Mutations in a minibinder against a DUF11 domain-containing protein

The target was a DUF11 domain-containing protein from the Parcubacteria group.

Target sequence: MTKTDHRAITRPGHVLTYEITVKNDGEGTVDDLVVTDTIPSLVAITRVSSGGFIEGRTITWSDIAISGGETLTFFVEVKVDKDASDGKSLVNSVKARSENKGLSDTDTDTTIVSIPGGVKAVTTTQPTSPIPVPVTAATGAGATSVASIVMGSLGLAISIKKYLI

Starting binder sequence: MVETLEELLAALKANPDAEVLEIEVSLDLAMELKFNIASAYPLRAESKTDENGEEYMVIIFRKNGFGASSRAESRERQIELIEEYLAQQ

Predicted complex (target, then binder):
Amino acid sequence: MTKTDHRAITRPGHVLTYEITVKNDGEGTVDDLVVTDTIPSLVAITRVSSGGFIEGRTITWSDIAISGGETLTFFVEVKVDKDASDGKSLVNSVKARSENKGLSDTDTDTTIVSIPGGVKAVTTTQPTSPIPVPVTAATGAGATSVASIVMGSLGLAISIKKYLI
Amino acid sequence: MVETLEELLAALKANPDAEVLEIEVSLDLAMELKFNIASAYPLRAESKTDENGEEYMVIIFRKNGFGASSRAESRERQIELIEEYLAQQ
Repeated sequence: MTKTDHRAITRPGHVLTYEITVKNDGEGTVDDLVVTDTIPSLVAITRVSSGGFIEGRTITWSDIAISGGETLTFFVEVKVDKDASDGKSLVNSVKARSENKGLSDTDTDTTIVSIPGGVKAVTTTQPTSPIPVPVTAATGAGATSVASIVMGSLGLAISIKKYLI
Repeated sequence: MVETLEELLAALKANPDAEVLEIEVSLDLAMELKFNIASAYPLRAESKTDENGEEYMVIIFRKNGFGASSRAESRERQIELIEEYLAQQ
């Protein structure tokens, strides 16, 4: 039901369906694509789209060809453990990798467990004062570096989102 | 918008000469296909959002499949898989 940011809410016993999308932004074919989904604890994997190999909390799709400009989609369904505690974060992490092309990309999705009618977990954000990385406008000079990256083929892009069912 | 397997099967069968079909399907149908029916290959699809913010998918069905997986991802094979699934329901 959440549609404004990554802080979506779920409840113990509920189902989440993750949609994983991989796009080849380059023009050449990647023929050794590996996609890995690392499933958070406190959920059980209930369905995995075909070709996914489950080992522990990791689902892997291997040996995939993706032509330039193509988009591939994978789905993973999980059920939140009935014992999941109020306020826990469910973090799903995905990675696309081509060893032969030296390409990779990652993304994450976060869902918060909330028990209805109870006090929400009091996660007092302890402000830390360590310097957040000031990614400075060195991107001005780094724009030349970005152009250098673009001078090669475009890379793989992976994203993940979820549907609350 | 195609929302059921029967509608999808009809659309696939109604266009025998098309080399490429791009079919707009509901998100629920895309999930049913991929969880229950699709071959070992990932779904050749992209998620889209309509003007009302509702999610759907565009799935690509090629007559002769996709490169090295021509038979496994062919439209004929996809029709067979859908029919086998429907027969078991």

All structures and binding effects described here were predicted by computation, and none was measured in a laboratory.

Binding with Phe66→Tyr was predicted to hold. Both rings only grazed target Glu70 from a binder loop, and the added hydroxyl found no partner. The starting design remained the parent.

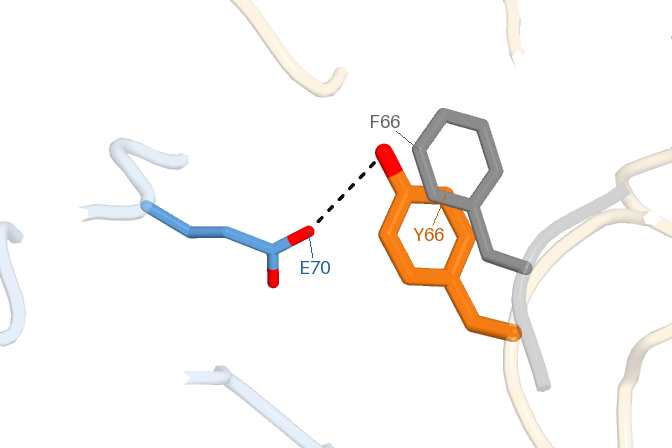
Phe66→Tyr beside target Glu70, with the old side chain in gray, the new one in orange and target residues in blue. Dashes in these pictures mark polar contacts in a single prediction; the text counts only contacts that most of the models share.

With Ala30→Lys and Lys34→Arg in the binder's second helix, predicted binding was weaker than for the parent. Lys30 formed a salt bridge with target Glu19 and lay against target Phe75, while Arg34 kept the packing on target Ser49 and Phe75 and added a backbone hydrogen bond to Ser50. However, binder Met31, Ala45 and Glu46 lost contacts with target Tyr163, Thr73 and Thr71, respectively, which may have outweighed the gains. The pair was dropped.

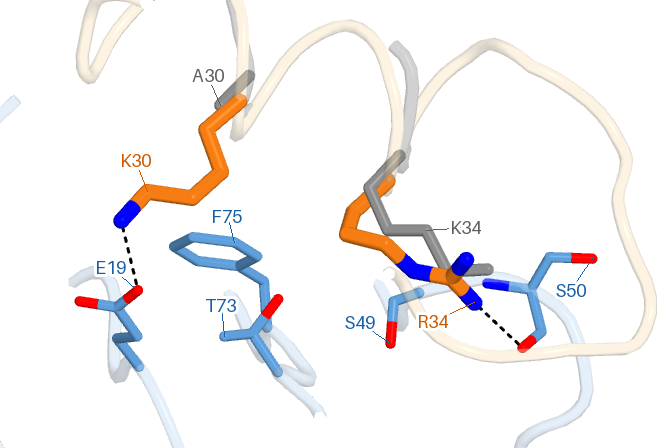
Ala30→Lys and Lys34→Arg with target Glu19, Ser49, Ser50, Thr73 and Phe75.

The Lys34→Tyr and Tyr41→Lys candidate's modelled grip on the target was far tighter than before. Tyr34 retained the contacts with target Ser49 and Phe75 and also reached Thr73, so a neutral ring may have suited this uncharged patch better than lysine. Binder loop position 41 had no steady contact with either side chain. Nearby, binder Arg44 gained packing on target Glu70, and binder Pro42 left target Leu72. Neither mutation could be credited alone, and both entered the new parent.

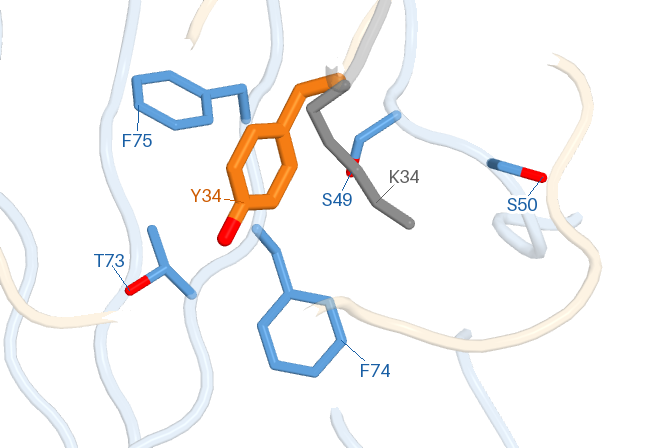
Lys34→Tyr with target Ser49, Ser50, Thr73, Phe74 and Phe75.

For Ala38→Lys, computed binding went up. Alanine in this binder loop had brushed target Ser50, and the longer lysine brushed Val48 as well. Such light contacts did little to explain the gain. This candidate became the parent.

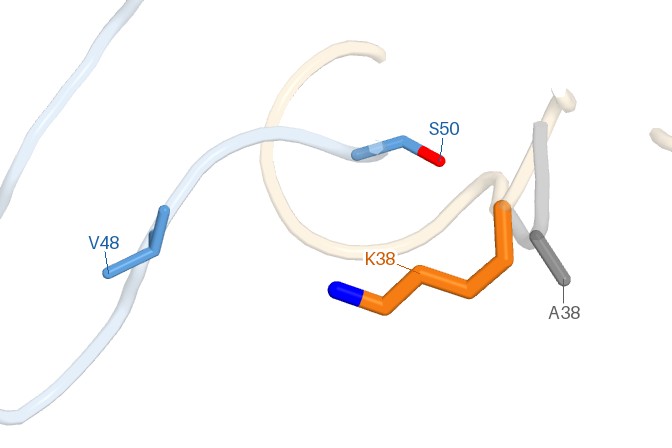
Ala38→Lys near target Val48 and Ser50.

Under Glu54→Gly and Arg71→Val, the interface was predicted to weaken. Position 54, in the binder's third strand, made no steady contact before or after, although glycine can loosen a strand. Arg71 had rested on target Ala65, a contact the shorter valine did not keep. Binder Arg44 also lost its hydrogen bond to the backbone of target Ala65 and its salt bridge with Glu70, and binder Pro42 left target Ile64. The parent was retained.

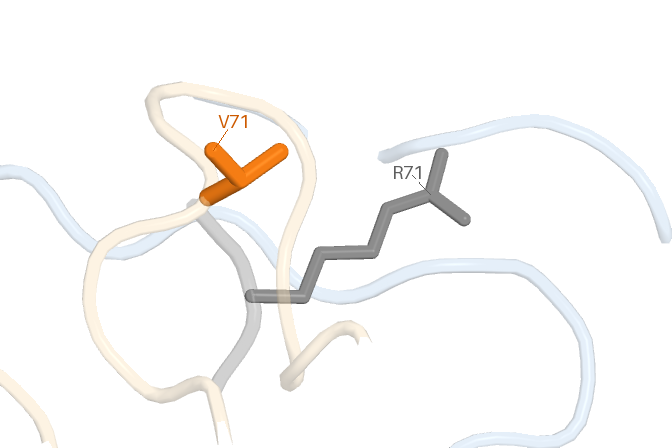
Arg71→Val, with the old binder laid onto the new pose and no target residue close enough to draw.

Binding with Tyr34→Asn and Thr49→Val was expected to stay about level. Asn34 gave up target Thr73 but still packed on Ser49 and Phe75, and it hydrogen-bonded to Ser49 and the Ser50 backbone. Binder position 49 had no steady contact in either form. Elsewhere, binder Leu27 gained packing on target Phe75, while binder Ser47 lost its hydrogen bonds to target Glu19 and Lys161. A ring at position 34 thus appeared dispensable, at least alongside Val49. The parent was unchanged.

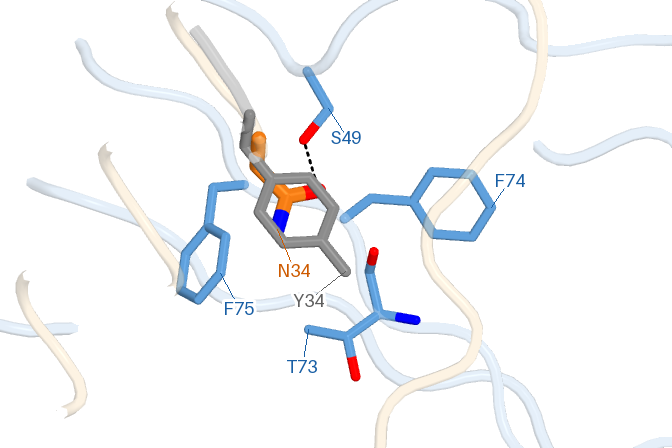
Tyr34→Asn with target Ser49, Thr73, Phe74 and Phe75.

With Phe35→Asn and Arg44→Leu in place, predicted binding was far weaker than for the parent. Phe35, on the binder's second helix, had covered target Thr17, Arg47, Val48, Phe75, Val76 and Glu77. Arg44, in the binder's second strand, had engaged target Ala65, Glu70 and Leu72. The mutations removed a large nonpolar surface and a charged hydrogen-bond donor together. The candidate could not be placed reliably on the target and was discarded.

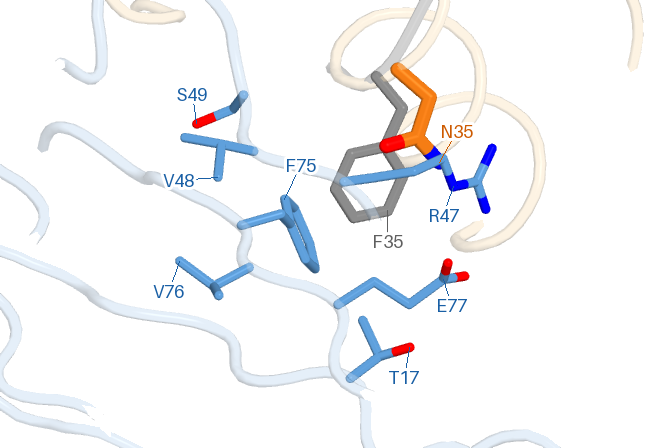
Phe35→Asn, laid onto the earlier design's pose, with target Thr17, Arg47, Val48, Phe75, Val76 and Glu77.

The Phe35→Ser candidate's computed grip was far looser than before. Its position on the target was again uncertain, although binder Arg44 was retained. Losing the ring was therefore enough by itself, probably because a small polar side chain could not cover the patch around target Val48 and Phe75. The parent kept Phe35.

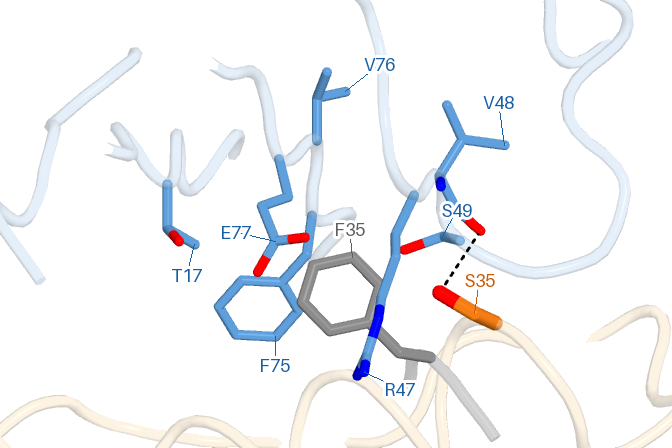
Phe35→Ser with target Thr17, Arg47, Val48, Phe75, Val76 and Glu77.

For Lys38→Pro, predicted binding went down. Proline grazed target Ser50 but not Val48, as alanine had. Lysine's reach or charge may have mattered, and proline may also have constrained the loop, but the contacts did not settle this. Lys38 was kept.

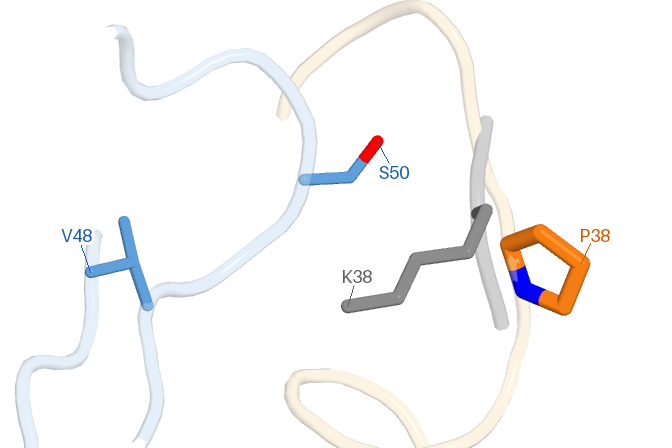
Lys38→Pro near target Val48 and Ser50.

Under Glu46→Leu and Phe66→Leu, the modelled interface became weaker. Leu46, in the binder's second strand, still lay against target Thr71, but Leu66 lost the contact that Phe66 made with target Glu70 in this parent. The backbone hydrogen bond between binder Ala45 and target Thr71 also disappeared, as did binder Pro42's packing on target Ile64. The effects of the two mutations could not be separated, and neither was adopted.

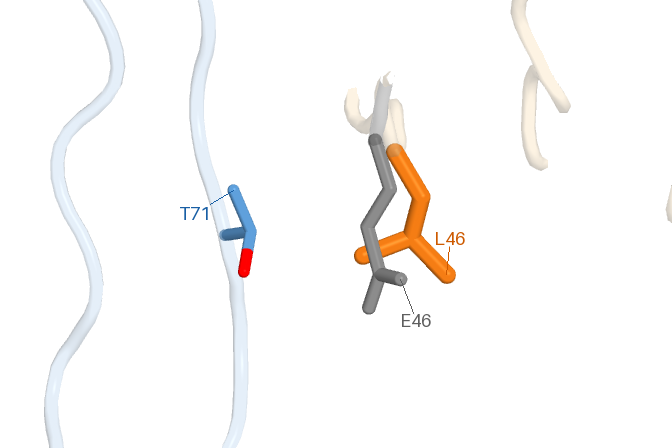
Glu46→Leu beside target Thr71.

Binding with Ser69→Pro was predicted to hold. Neither residue made steady contact with the target, and this binder loop apparently tolerated the more rigid proline. The parent stayed as it was.

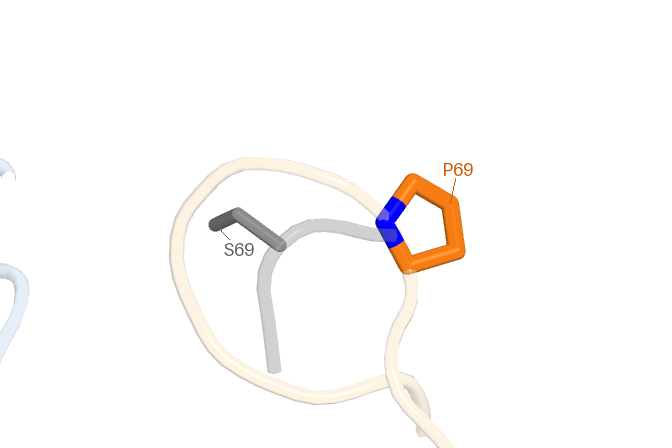
Ser69→Pro, with the old binder laid onto the new pose and no target residue within drawing range.

With Asp28→Gln in place, expected binding was about the same as for the parent. Although it sat on the binder's second helix, neither side chain engaged the target consistently, which may be why removing the charge mattered little. The mutation was not carried forward.

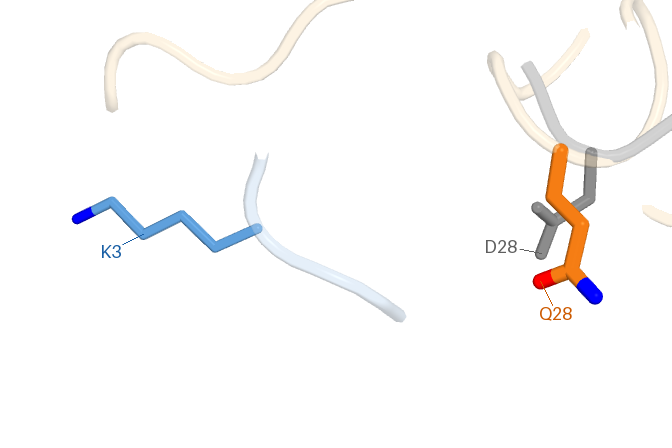
Asp28→Gln with target Lys3.

The Leu27→Glu and Ser47→Asn candidate's predicted grip was far looser than before. Glu27, on the binder's second helix, still met target Tyr163, but it placed a charge where leucine had offered nonpolar packing. Asn47, in the second strand, kept serine's hydrogen bond to target Glu19 and lost the one to Lys161. Binder Pro42 also left target Ile64 and Phe74, and binder Ala45 lost its backbone bond to target Thr71. Either mutation could have been responsible, and both were dropped.

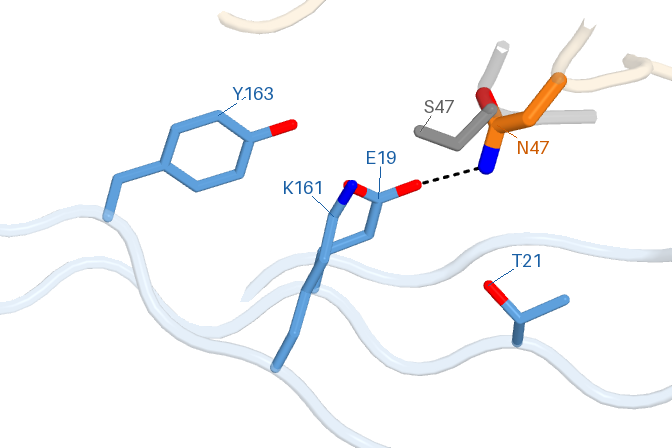
Ser47→Asn with target Glu19, Thr21, Lys161 and Tyr163.

For Ala45→His, computed binding went down sharply. Ala45 had joined the binder's second strand to target Thr71 and Thr73 through backbone hydrogen bonds. Histidine instead bonded to target Glu19 and packed on Thr73 and Phe75, and the binder shifted. Binder Pro42, Glu46 and Ser47 lost contacts with target Ile64, Thr71 and Lys161, respectively. The ring was probably too bulky to let the strands pair closely, and Ala45 was retained.

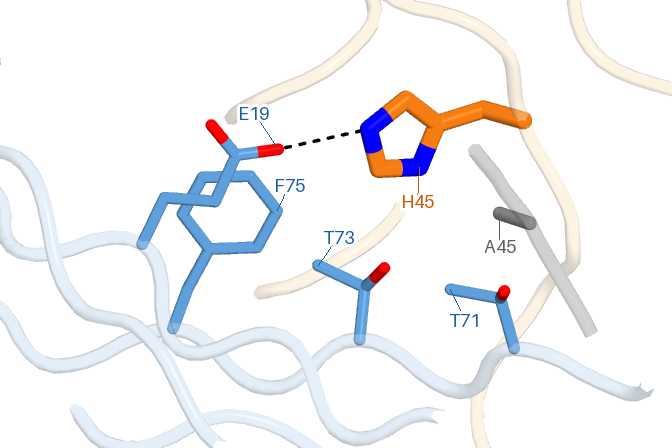
Ala45→His with target Glu19, Thr71, Thr73 and Phe75.

Under Glu55→Met, the interface was predicted to weaken. Glu55, in the binder's third strand, had formed a salt bridge with target Lys161 and a hydrogen bond with Tyr163, despite the like charge of nearby target Glu19. Methionine kept only the packing on Tyr163. Binder Tyr34 gained a hydrogen bond to the target Thr73 backbone, but binder Met31 and Phe35 lost some packing. The carboxylate's partners seemed to outweigh its repulsion, and the mutation was not adopted.

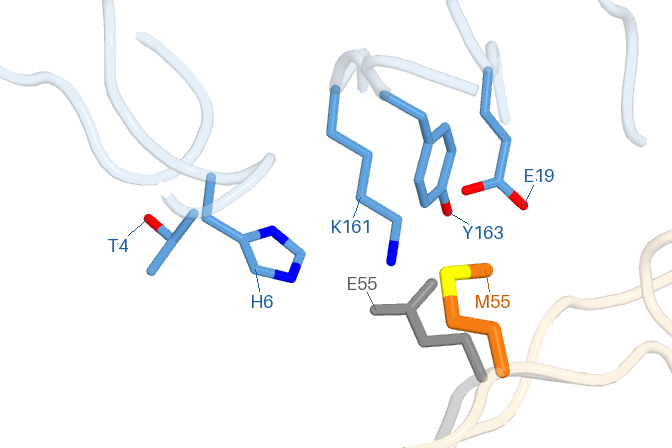
Glu55→Met with target Glu19, Lys161 and Tyr163.

The best design overall carried Lys34→Tyr, Ala38→Lys and Tyr41→Lys. Its interface was modelled with confidence, and it was predicted to bind far better than the starting design.

Final binder sequence: MVETLEELLAALKANPDAEVLEIEVSLDLAMELYFNIKSAKPLRAESKTDENGEEYMVIIFRKNGFGASSRAESRERQIELIEEYLAQQ

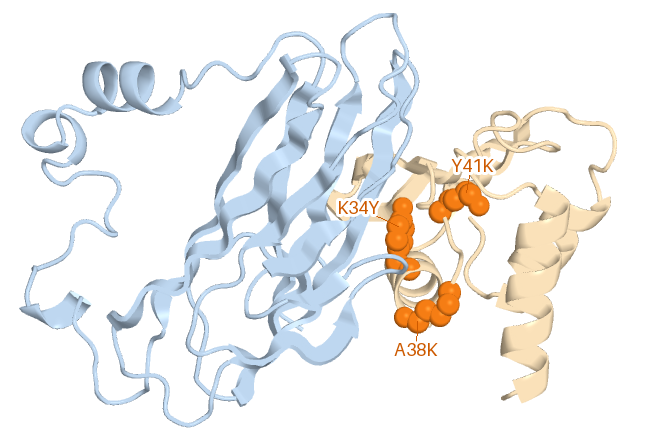
The final complex, with the target in pale blue, the binder in pale orange and side chains that differ from the start as orange spheres.

The predictions favored a binder that covered the strands around target Phe75 with Phe35, supported by nonpolar Met31 and Met57, and that paired with target Thr71 and Thr73 through a small residue, Ala45. They also favored acidic Glu55 facing target Lys161 and Tyr163, and lysine at binder position 38. Neutral tyrosine or asparagine appeared suitable at binder position 34, in designs that also carried Lys41. Binder Leu27, Arg44, Ser47, Phe66 and Arg71 seemed worth keeping, though the evidence came from paired mutations, whereas positions 28 and 69 tolerated the changes tried. The predictions argued against small polar residues at binder position 35, proline at 38, bulk at 45 and loss of the charge at 55.